A helical surface that mixes exposed hydrophobic side chains with acidic and basic ones poses a double problem: a binder must cover the nonpolar patches while accommodating the charges beside them. The target here is a BAG domain-containing protein from Apophysomyces, and the binder is a 94-residue minibinder. All structures and binding effects described below are computed, not measured.

Target sequence: MDRRGWIYSAAVLAILSTGSVYYIIQEDKNVKRRKHAKAAERHALRQLLEINNDRLAIDKDIEKASQLTSETDKKQREYLLAKTNEMLLRLLERLDAIHPQSAILGELHRDQPATDYESSLMEGIKHKKKRLIKKIESDFARVDQLTKRVQ

Starting binder: DIQEFAEAALRELELALKKMARYGDEDDDDDAFEEAIRRAKRIIKFVVRYGNEEVINELIEVLENEAESNPENGEIFQYLLRMLEEYLEEREDD

Predicted structure:
């Protein structure tokens, strides 16, 4: 093997080794970022679940108000309807504070473009948030209807 | 008591309106603006229904002050004030 062949072979090995290390480092960063996004998704989904559980508790109070039909219950019914209306307003504020992009990317990755994986998680949260908003709006409509029947 | 709920809702309105004012500056998505409007509409309806004259006058002042400090969203504040007037007209025969 002449000296030019040895130099060429050494140069090729150095390039391949450098490329391999770079690839491993980049793949490790991608895996960590993906795991971070999935953990963030679970946290956001837990927040949405807690909001819906609180909504279901409010639903029970709305149903109780619907059953208070006698004249002696009128003051209690009016109070319960006003209370549930206010609780729904606070619940809606909690829900609106969940921003899909911030929930998935956090502050550390906010300035970077989202990966396709991260974007899919954001859309899932956005969709679930929108469905929960519709349920809260339905609860508002029930409270409105019950309030109009107070006479 | 019910006035405490109306006063709490009015404070929530001030927060929602301030978020609307900051929307264009912070590069928030369009959903944040629509969310604030939706809350504002619900709060106005609630306060008009349950609030006494003093709370309703404060509601009017809050809307007018925010409209002056945020002229870029003047159409939306005029819409909210128009809604307030409609709700007050519905109540006036109570």
């Amino acid at each position: 093997m002449d000296r030019r062949g040895w130099i060429y072979s050494a140069a090729v090995l150095a390039i391949l080794s450098t490329g391999s290390v770079y690839y491993i480092i980049q793949e490790d960063k991608n895996v960590k970022r993906r795991k971070h996004a999935k953990a963030a998704e679970r946290h956001a989904l837990r927040q949405l679940l807690e909001i819906n559980n609180d909504r279901l508790a409010i639903d029970k109070d709305i149903e109780k108000a619907s059953q208070l039909t006698s004249e002696t219950d009128k003051k209690q019914r009016e109070y319960l309807l006003a209370k549930t209306n206010e609780m729904l307003l606070r619940l809606l504020e909690r829900l609106d504070a969940i921003h899909p992009q911030s929930a998935i990317l956090g502050e550390l990755h906010r300035d970077q473009p989202a990966t396709d994986y991260e974007s899919s998680l954001m859309e899932g949260i956005k969709h679930k948030k929108k469905r929960l908003i519709k349920k809260i709006e339905s609860d508002f409509a029930r409270v409105d209807q019950l309030t109009k029947r107070v006479q | 008591d019910i006035q405490e709920f109306a006063e709490a809702a009015l404070r929530e309105l001030e927060l929602a309106l301030k978020k609307m004012a900051r929307y264009g500056d912070e590069d928030d998505d369009d959903d944040a603006f629509e969310e604030a409007i939706r809350r504002a509409k619900r709060i106005i309806k609630f306060v008009v229904r349950y609030g006494n004259e003093e709370v309703i006058n404060e509601l009017i002042e809050v809307l007018e002050n925010e409209a002056e400090s945020n002229p870029e969203n003047g159409e939306i504040f005029q819409y909210l004030l128009r809604m307030l007037e409609e709700y007050l007209e519905e109540r006036e025969d109570d």

The starting binder meets the target through its first two helices. It serves as the reference until a mutant improves on it and takes its place.

## Mutant 1: D1Q/A8S

With D1Q/A8S, predicted binding stays put. Binder position 1, in the terminal loop, only grazes target Tyr79, and position 8 in helix 1 only grazes target Glu86 and Arg90, both before and after substitution. Such peripheral positions probably contribute little, and neither change is kept.

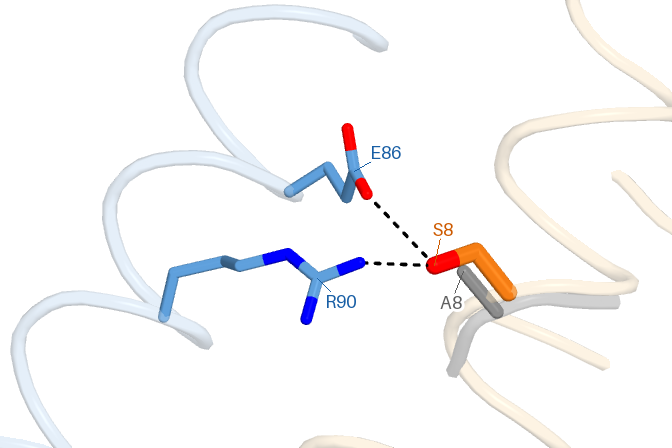
A8S near target Glu86 and Arg90, with the old side chain gray, the new one orange and target residues blue. These views use one predicted model apiece and draw its polar contacts as dashes; the discussion ignores those that don't recur across predictions.

## Mutant 2: R42M/I43R

Carrying R42M/I43R, the binder is predicted to bind far worse than the reference. In helix 2, Met42 still lies against target Phe140 but cannot reproduce the arginine's salt bridge to target Asp144, which binder Arg49 takes up. Arg43 brings a charge against target Leu89, where isoleucine offered a nonpolar match. Either change could be responsible.

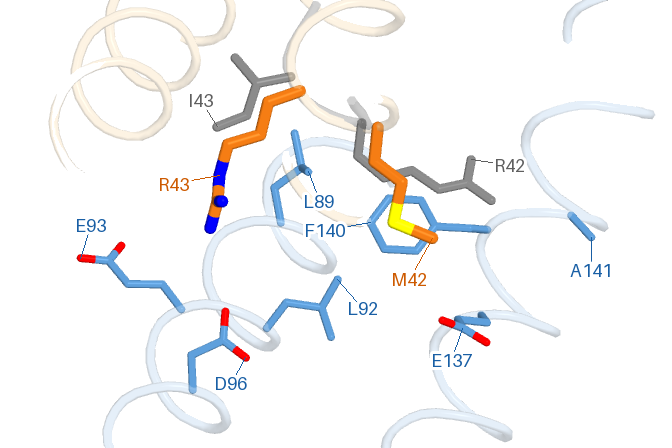
R42M/I43R with target Leu89, Leu92 and Phe140.

## Mutant 3: R42Q

Given R42Q, the binder is expected to bind much more weakly. Its Arg42 rests on target Phe140 and pairs with Asp144, whereas the glutamine mutant yields no reliable model of the complex. The starting interface may depend on that charge pair, although there are no new contacts to examine.

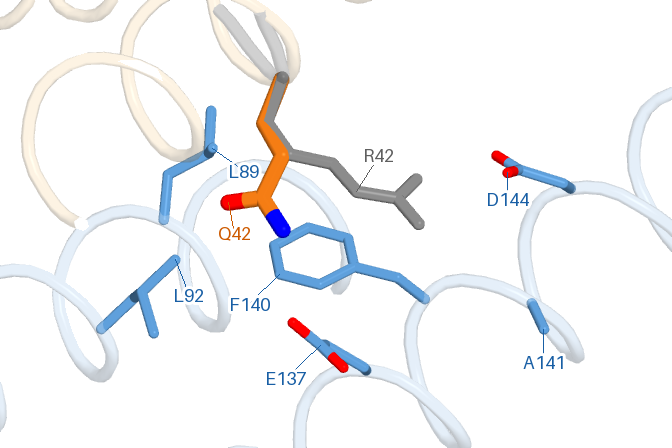
R42Q overlaid on the reference pose, with target Phe140 and Asp144.

## Mutant 4: R39V/K45L/Y50L

With R39V/K45L/Y50L, predicted binding falls sharply. These helix 2 substitutions remove the groups that let binder Arg39 and Lys45 pair with target Asp96 and Asp144, respectively, along with the ring that covers target Ala82. The mutant cannot be placed on the target with confidence, and the loss cannot be assigned to one substitution.

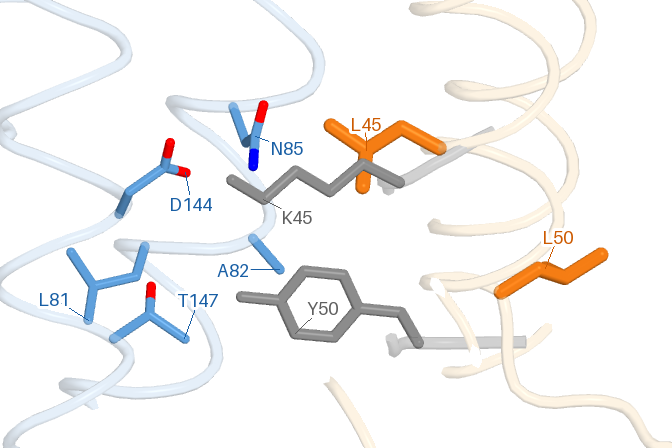
Y50L and K45L overlaid on the reference pose, with target Ala82, Asp144 and Thr147.

## Mutant 5: R38T/Y50N

The R38T/Y50N binder is expected to bind much like the reference. Its Thr38, in helix 2, gives up the arginine's salt bridge to target Asp96 and its contact with Ile133. The smaller Asn50 scarcely reaches target Ala82, while binder Arg49 gains a salt bridge to target Asp144. The changes may be individually neutral or may cancel, and the reference stands.

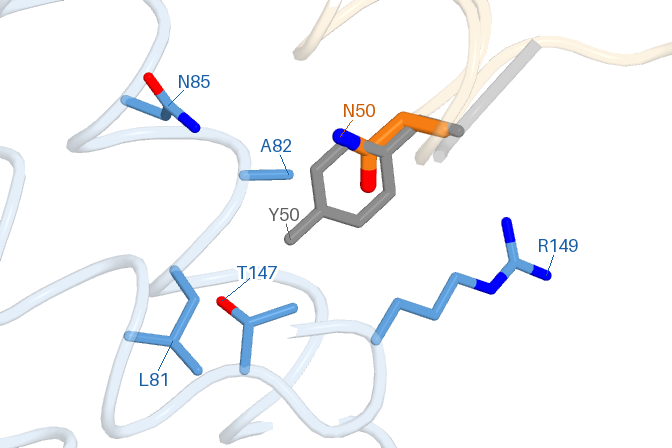
Y50N with target Leu81, Ala82 and Thr147.

## Mutant 6: L15V/Y50F

Given L15V/Y50F, the binder is modelled to bind no differently. In helix 1, Val15 loses the leucine's marginal contact with target Glu93. Binder Phe50 keeps the contact with target Ala82 and extends to Leu81 and Thr147. The tyrosine hydroxyl appears dispensable, but the broader packing brings no net gain, and neither change is kept.

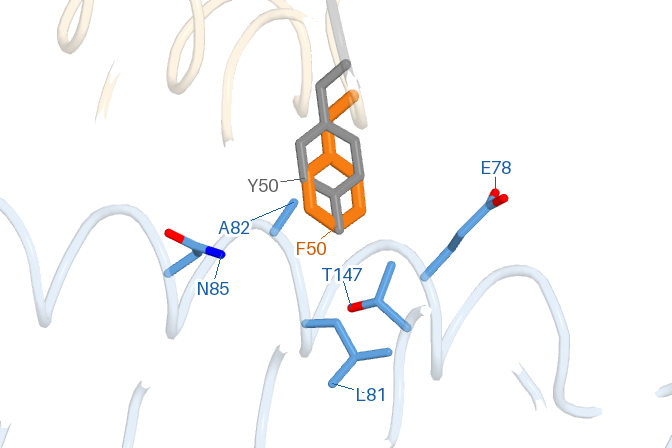
Y50F with target Leu81, Ala82 and Thr147.

## Mutant 7: R39K

With R39K, predicted binding goes down. Binder Arg39 lies along target Leu92, Glu93 and Asp96 and forms a salt bridge with Asp96. Lysine loses this packing and pairs with Glu93, as does binder Lys19. Since the charge is conserved, the reach and flat shape of the guanidinium group probably matter.

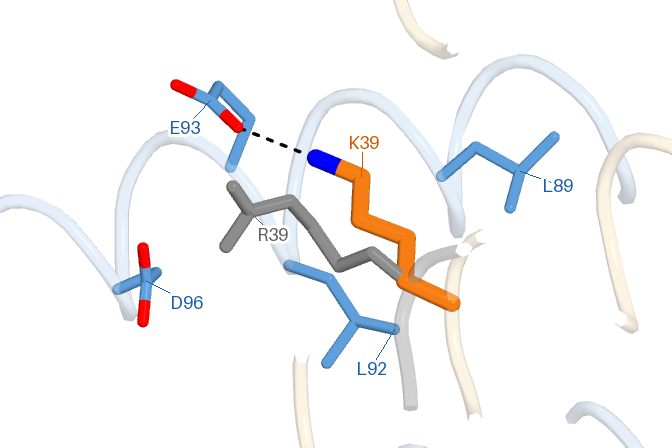
R39K with target Leu92, Glu93 and Asp96.

## Mutant 8: R38T

Carrying R38T alone, the binder is predicted to bind better than the reference. Threonine makes no persistent target contact, whereas the arginine paired with target Asp96 and touched Ile133, so the contacts do not explain the gain. Comparison with mutant 5 suggests that Y50N offsets this benefit. R38T is carried forward into the new reference.

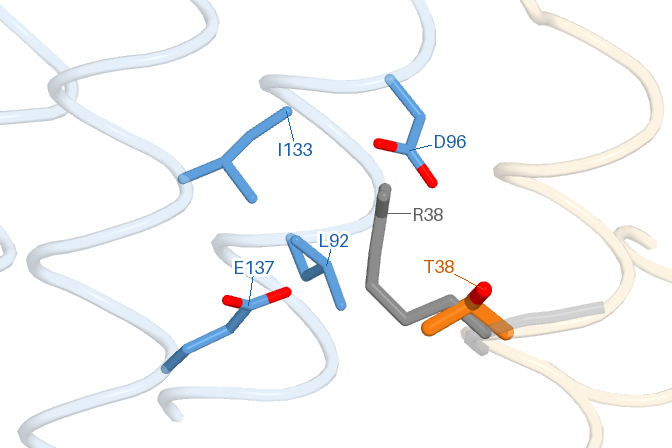
R38T with target Asp96, Ile133 and Glu137.

## Mutant 9: F5M/E35F

Given F5M/E35F, the binder is predicted to bind better. Its Glu35, in helix 2, pairs with target Lys129 but sits close to the like charge of Asp96. Phenylalanine removes that conflict and spreads across target Leu92, Leu95, Asp96, Lys129 and Ile133, while binder Lys19 now pairs with Asp96. In helix 1, Met5 retains the contacts with target Tyr79, Lys83 and Glu86 but loses Ala82.

Covering the hydrophobic patch is a plausible source of the gain, though neither substitution is tested alone. Both enter the reference.

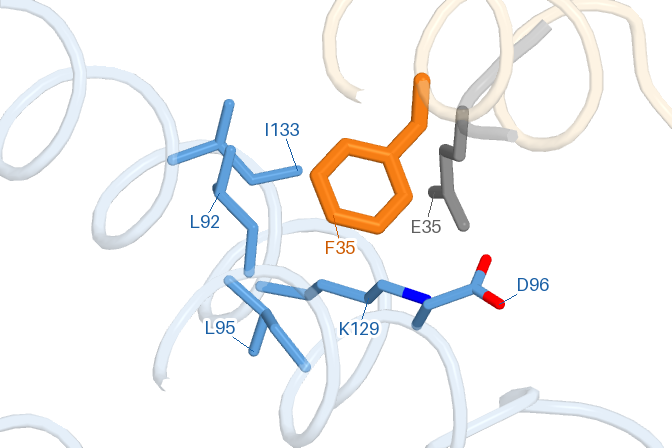
E35F with target Leu92, Leu95, Asp96, Lys129 and Ile133.

## Mutant 10: E12Q/K19R/A32E

With E12Q/K19R/A32E, predicted binding goes up. In helix 1, Gln12 keeps the contact with target Glu93 without opposing its charge, and Arg19 adds packing to the existing salt bridge with target Asp96. In helix 2, Glu32 reaches target Lys129, where alanine had no lasting contact, although it also approaches the acidic Asp96. Better overall charge matching may explain the result, and the substitutions enter the reference together.

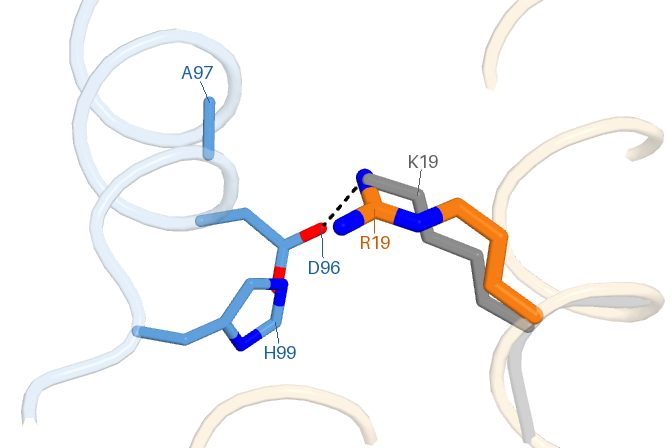
K19R with target Asp96, Ala97 and His99.

## Mutant 11: A8S/R42Q

The A8S/R42Q binder is predicted to bind about as well as the reference, which is retained. Binder position 8 has no stable target contact with either side chain. Gln42 preserves packing on target Leu92 and Phe140 but loses the salt bridges to Glu137 and Asp144, and binder Arg49 pairs with Asp144 instead. The contrast with mutant 3 suggests that the intervening substitutions make the interface less reliant on Arg42.

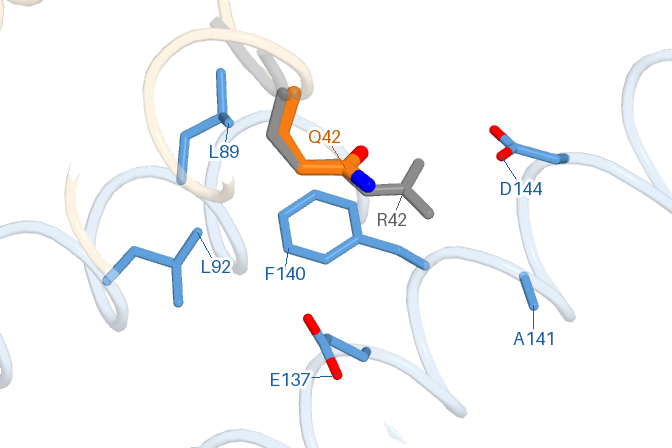
R42Q with target Leu92, Glu137, Phe140 and Asp144.

## Mutant 12: F46L

Given F46L, the binder is expected to bind far worse. Its Phe46, in helix 2, covers target Asn85, Glu86 and Leu89, whereas leucine no longer reaches Glu86. Binder Arg42 also loses contact with target Leu92, and binder Asp94 loses its hydrogen bond to target Gln151. Hydrophobicity alone seems insufficient here, and the broad ring may help seat the helix.

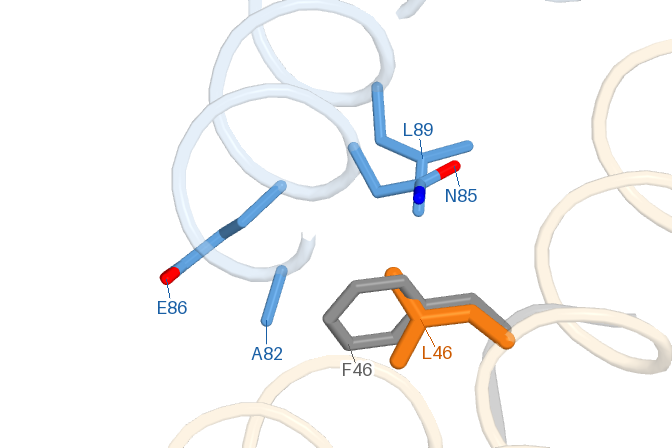
F46L with target Asn85, Glu86 and Leu89.

## Mutant 13: T38R/R39Y/R42Q

With T38R/R39Y/R42Q, predicted binding declines. The restored binder Arg38 pairs with target Glu137, which threonine only brushes. Tyr39 keeps the packing on target Leu92 and Glu93 but lacks the salt bridge to Asp96, and Gln42 again gives up its charge pairs. Because R42Q is tolerated in mutant 11, the other substitutions are the likelier causes.

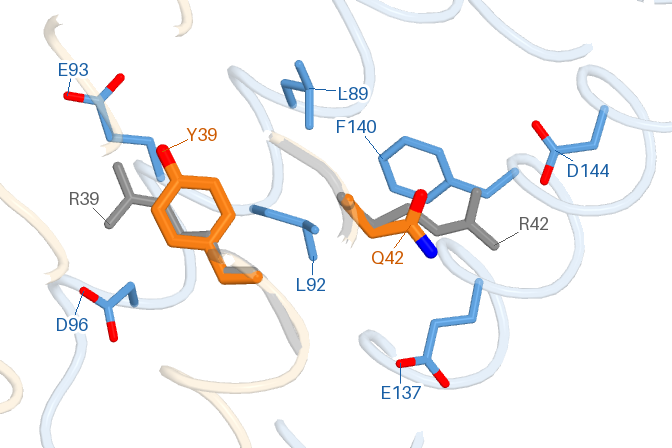
R42Q and R39Y with target Leu92, Glu93, Asp96, Phe140 and Asp144.

## Mutant 14: D31E/R39Y

Carrying D31E/R39Y, the binder is expected to bind much worse than the reference. Glu31, in helix 2, preserves the aspartate's salt bridges to target Lys126 and Lys130, while Tyr39 again forfeits the pairing with target Asp96. Nearby, binder Phe35 loses target Lys129, and binder Arg42 loses target Leu92 and Glu137. R39Y is the more evident suspect, but the longer acid may also disturb the fit.

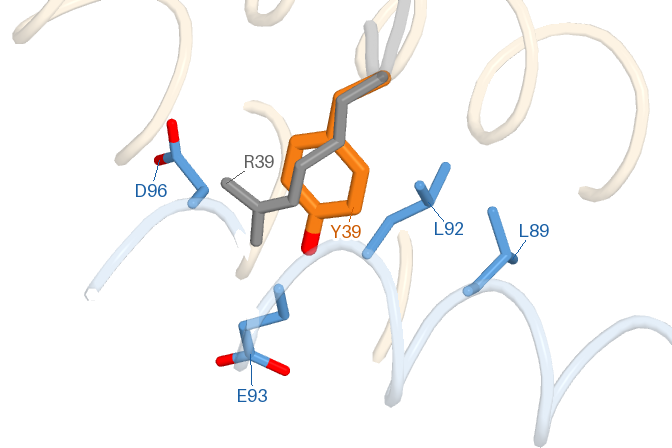
R39Y with target Leu92, Glu93 and Asp96.

## Mutant 15: I2D/Y50F

Given I2D/Y50F, the binder is predicted to bind much more weakly. Its Ile2, in helix 1, rests on target Tyr79 and Ala82, whereas aspartate only skims Ala82. Binder Met5 also loses target Tyr79 and Lys83. Phe50 keeps its contact with Ala82 and is tolerated in mutant 6, so placing a charge on this nonpolar patch is the likelier cause.

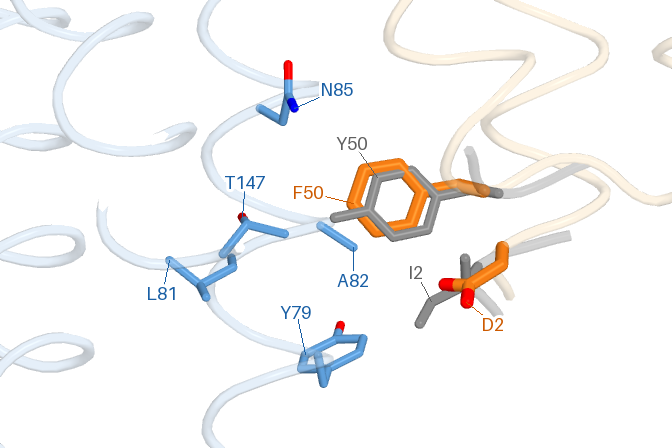
Y50F and I2D with target Tyr79, Leu81 and Ala82.

## Mutant 16: R39K/K45R

With R39K/K45R, predicted binding drops. Binder Lys39 retains the arginine's packing and its salt bridge to target Asp96, and adds one to Glu93. Arg45 keeps the pairing with target Asp144 and packs against it, while binder Asp94 loses its hydrogen bond to target Gln151. These contacts do not readily explain the decline, though it agrees with the result for R39K alone.

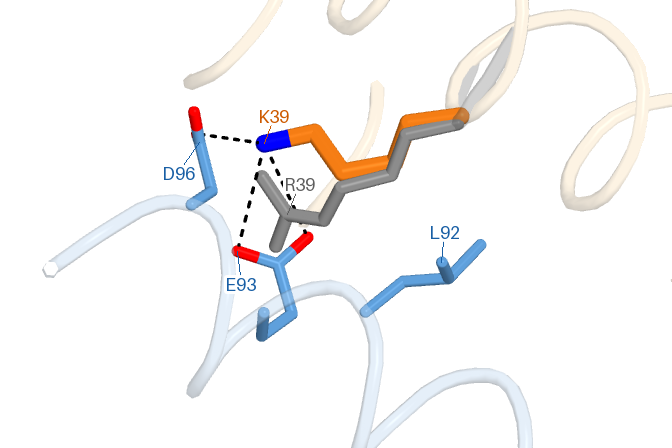
R39K with target Leu92, Glu93 and Asp96.

## Design preferences of the site

The best design is mutant 10, which carries F5M/E12Q/K19R/A32E/E35F/R38T and is predicted to bind far better than the starting binder, with a confidently modelled interface.

Final binder: DIQEMAEAALRQLELALKRMARYGDEDDDDDEFEFAITRAKRIIKFVVRYGNEEVINELIEVLENEAESNPENGEIFQYLLRMLEEYLEEREDD

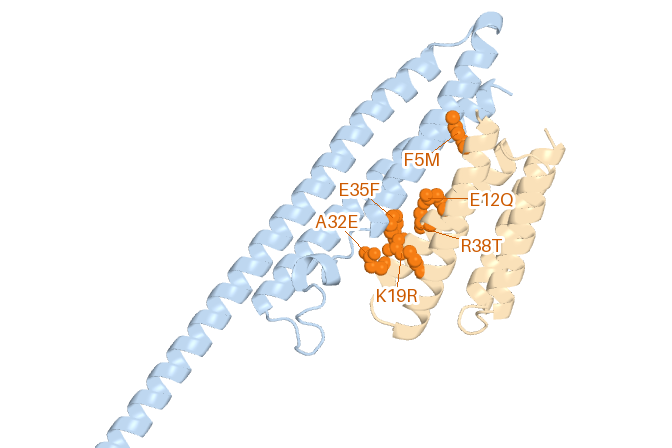
The final complex, with the target pale blue, the binder pale orange and side chains that differ from the start shown as orange spheres.

The predictions favor nonpolar coverage along the target's helices. Binder Phe46 lies over target Asn85, Glu86 and Leu89, and binder Ile2 and Met5 cover the area around target Tyr79. Phe35, introduced together with Met5, spans target Leu92, Leu95 and Ile133. A large ring also appears preferable at binder position 50, beside target Ala82.

Around this core, the models favor matched charges. Binder Arg39 and Arg19 engage target Asp96, with neutral Gln12 beside target Glu93, and binder Asp31 and Glu32 face target Lys126, Lys129 and Lys130. Binder Arg42 and Lys45 pair with target Asp144, although Arg42 appears replaceable in the improved interface. Threonine is preferred to arginine at binder position 38, despite making less contact.

The predictions argue against shrinking Phe46 to leucine, placing an acid at binder position 2, and replacing Arg39, since every mutant that does so, even with lysine, is modelled to bind worse.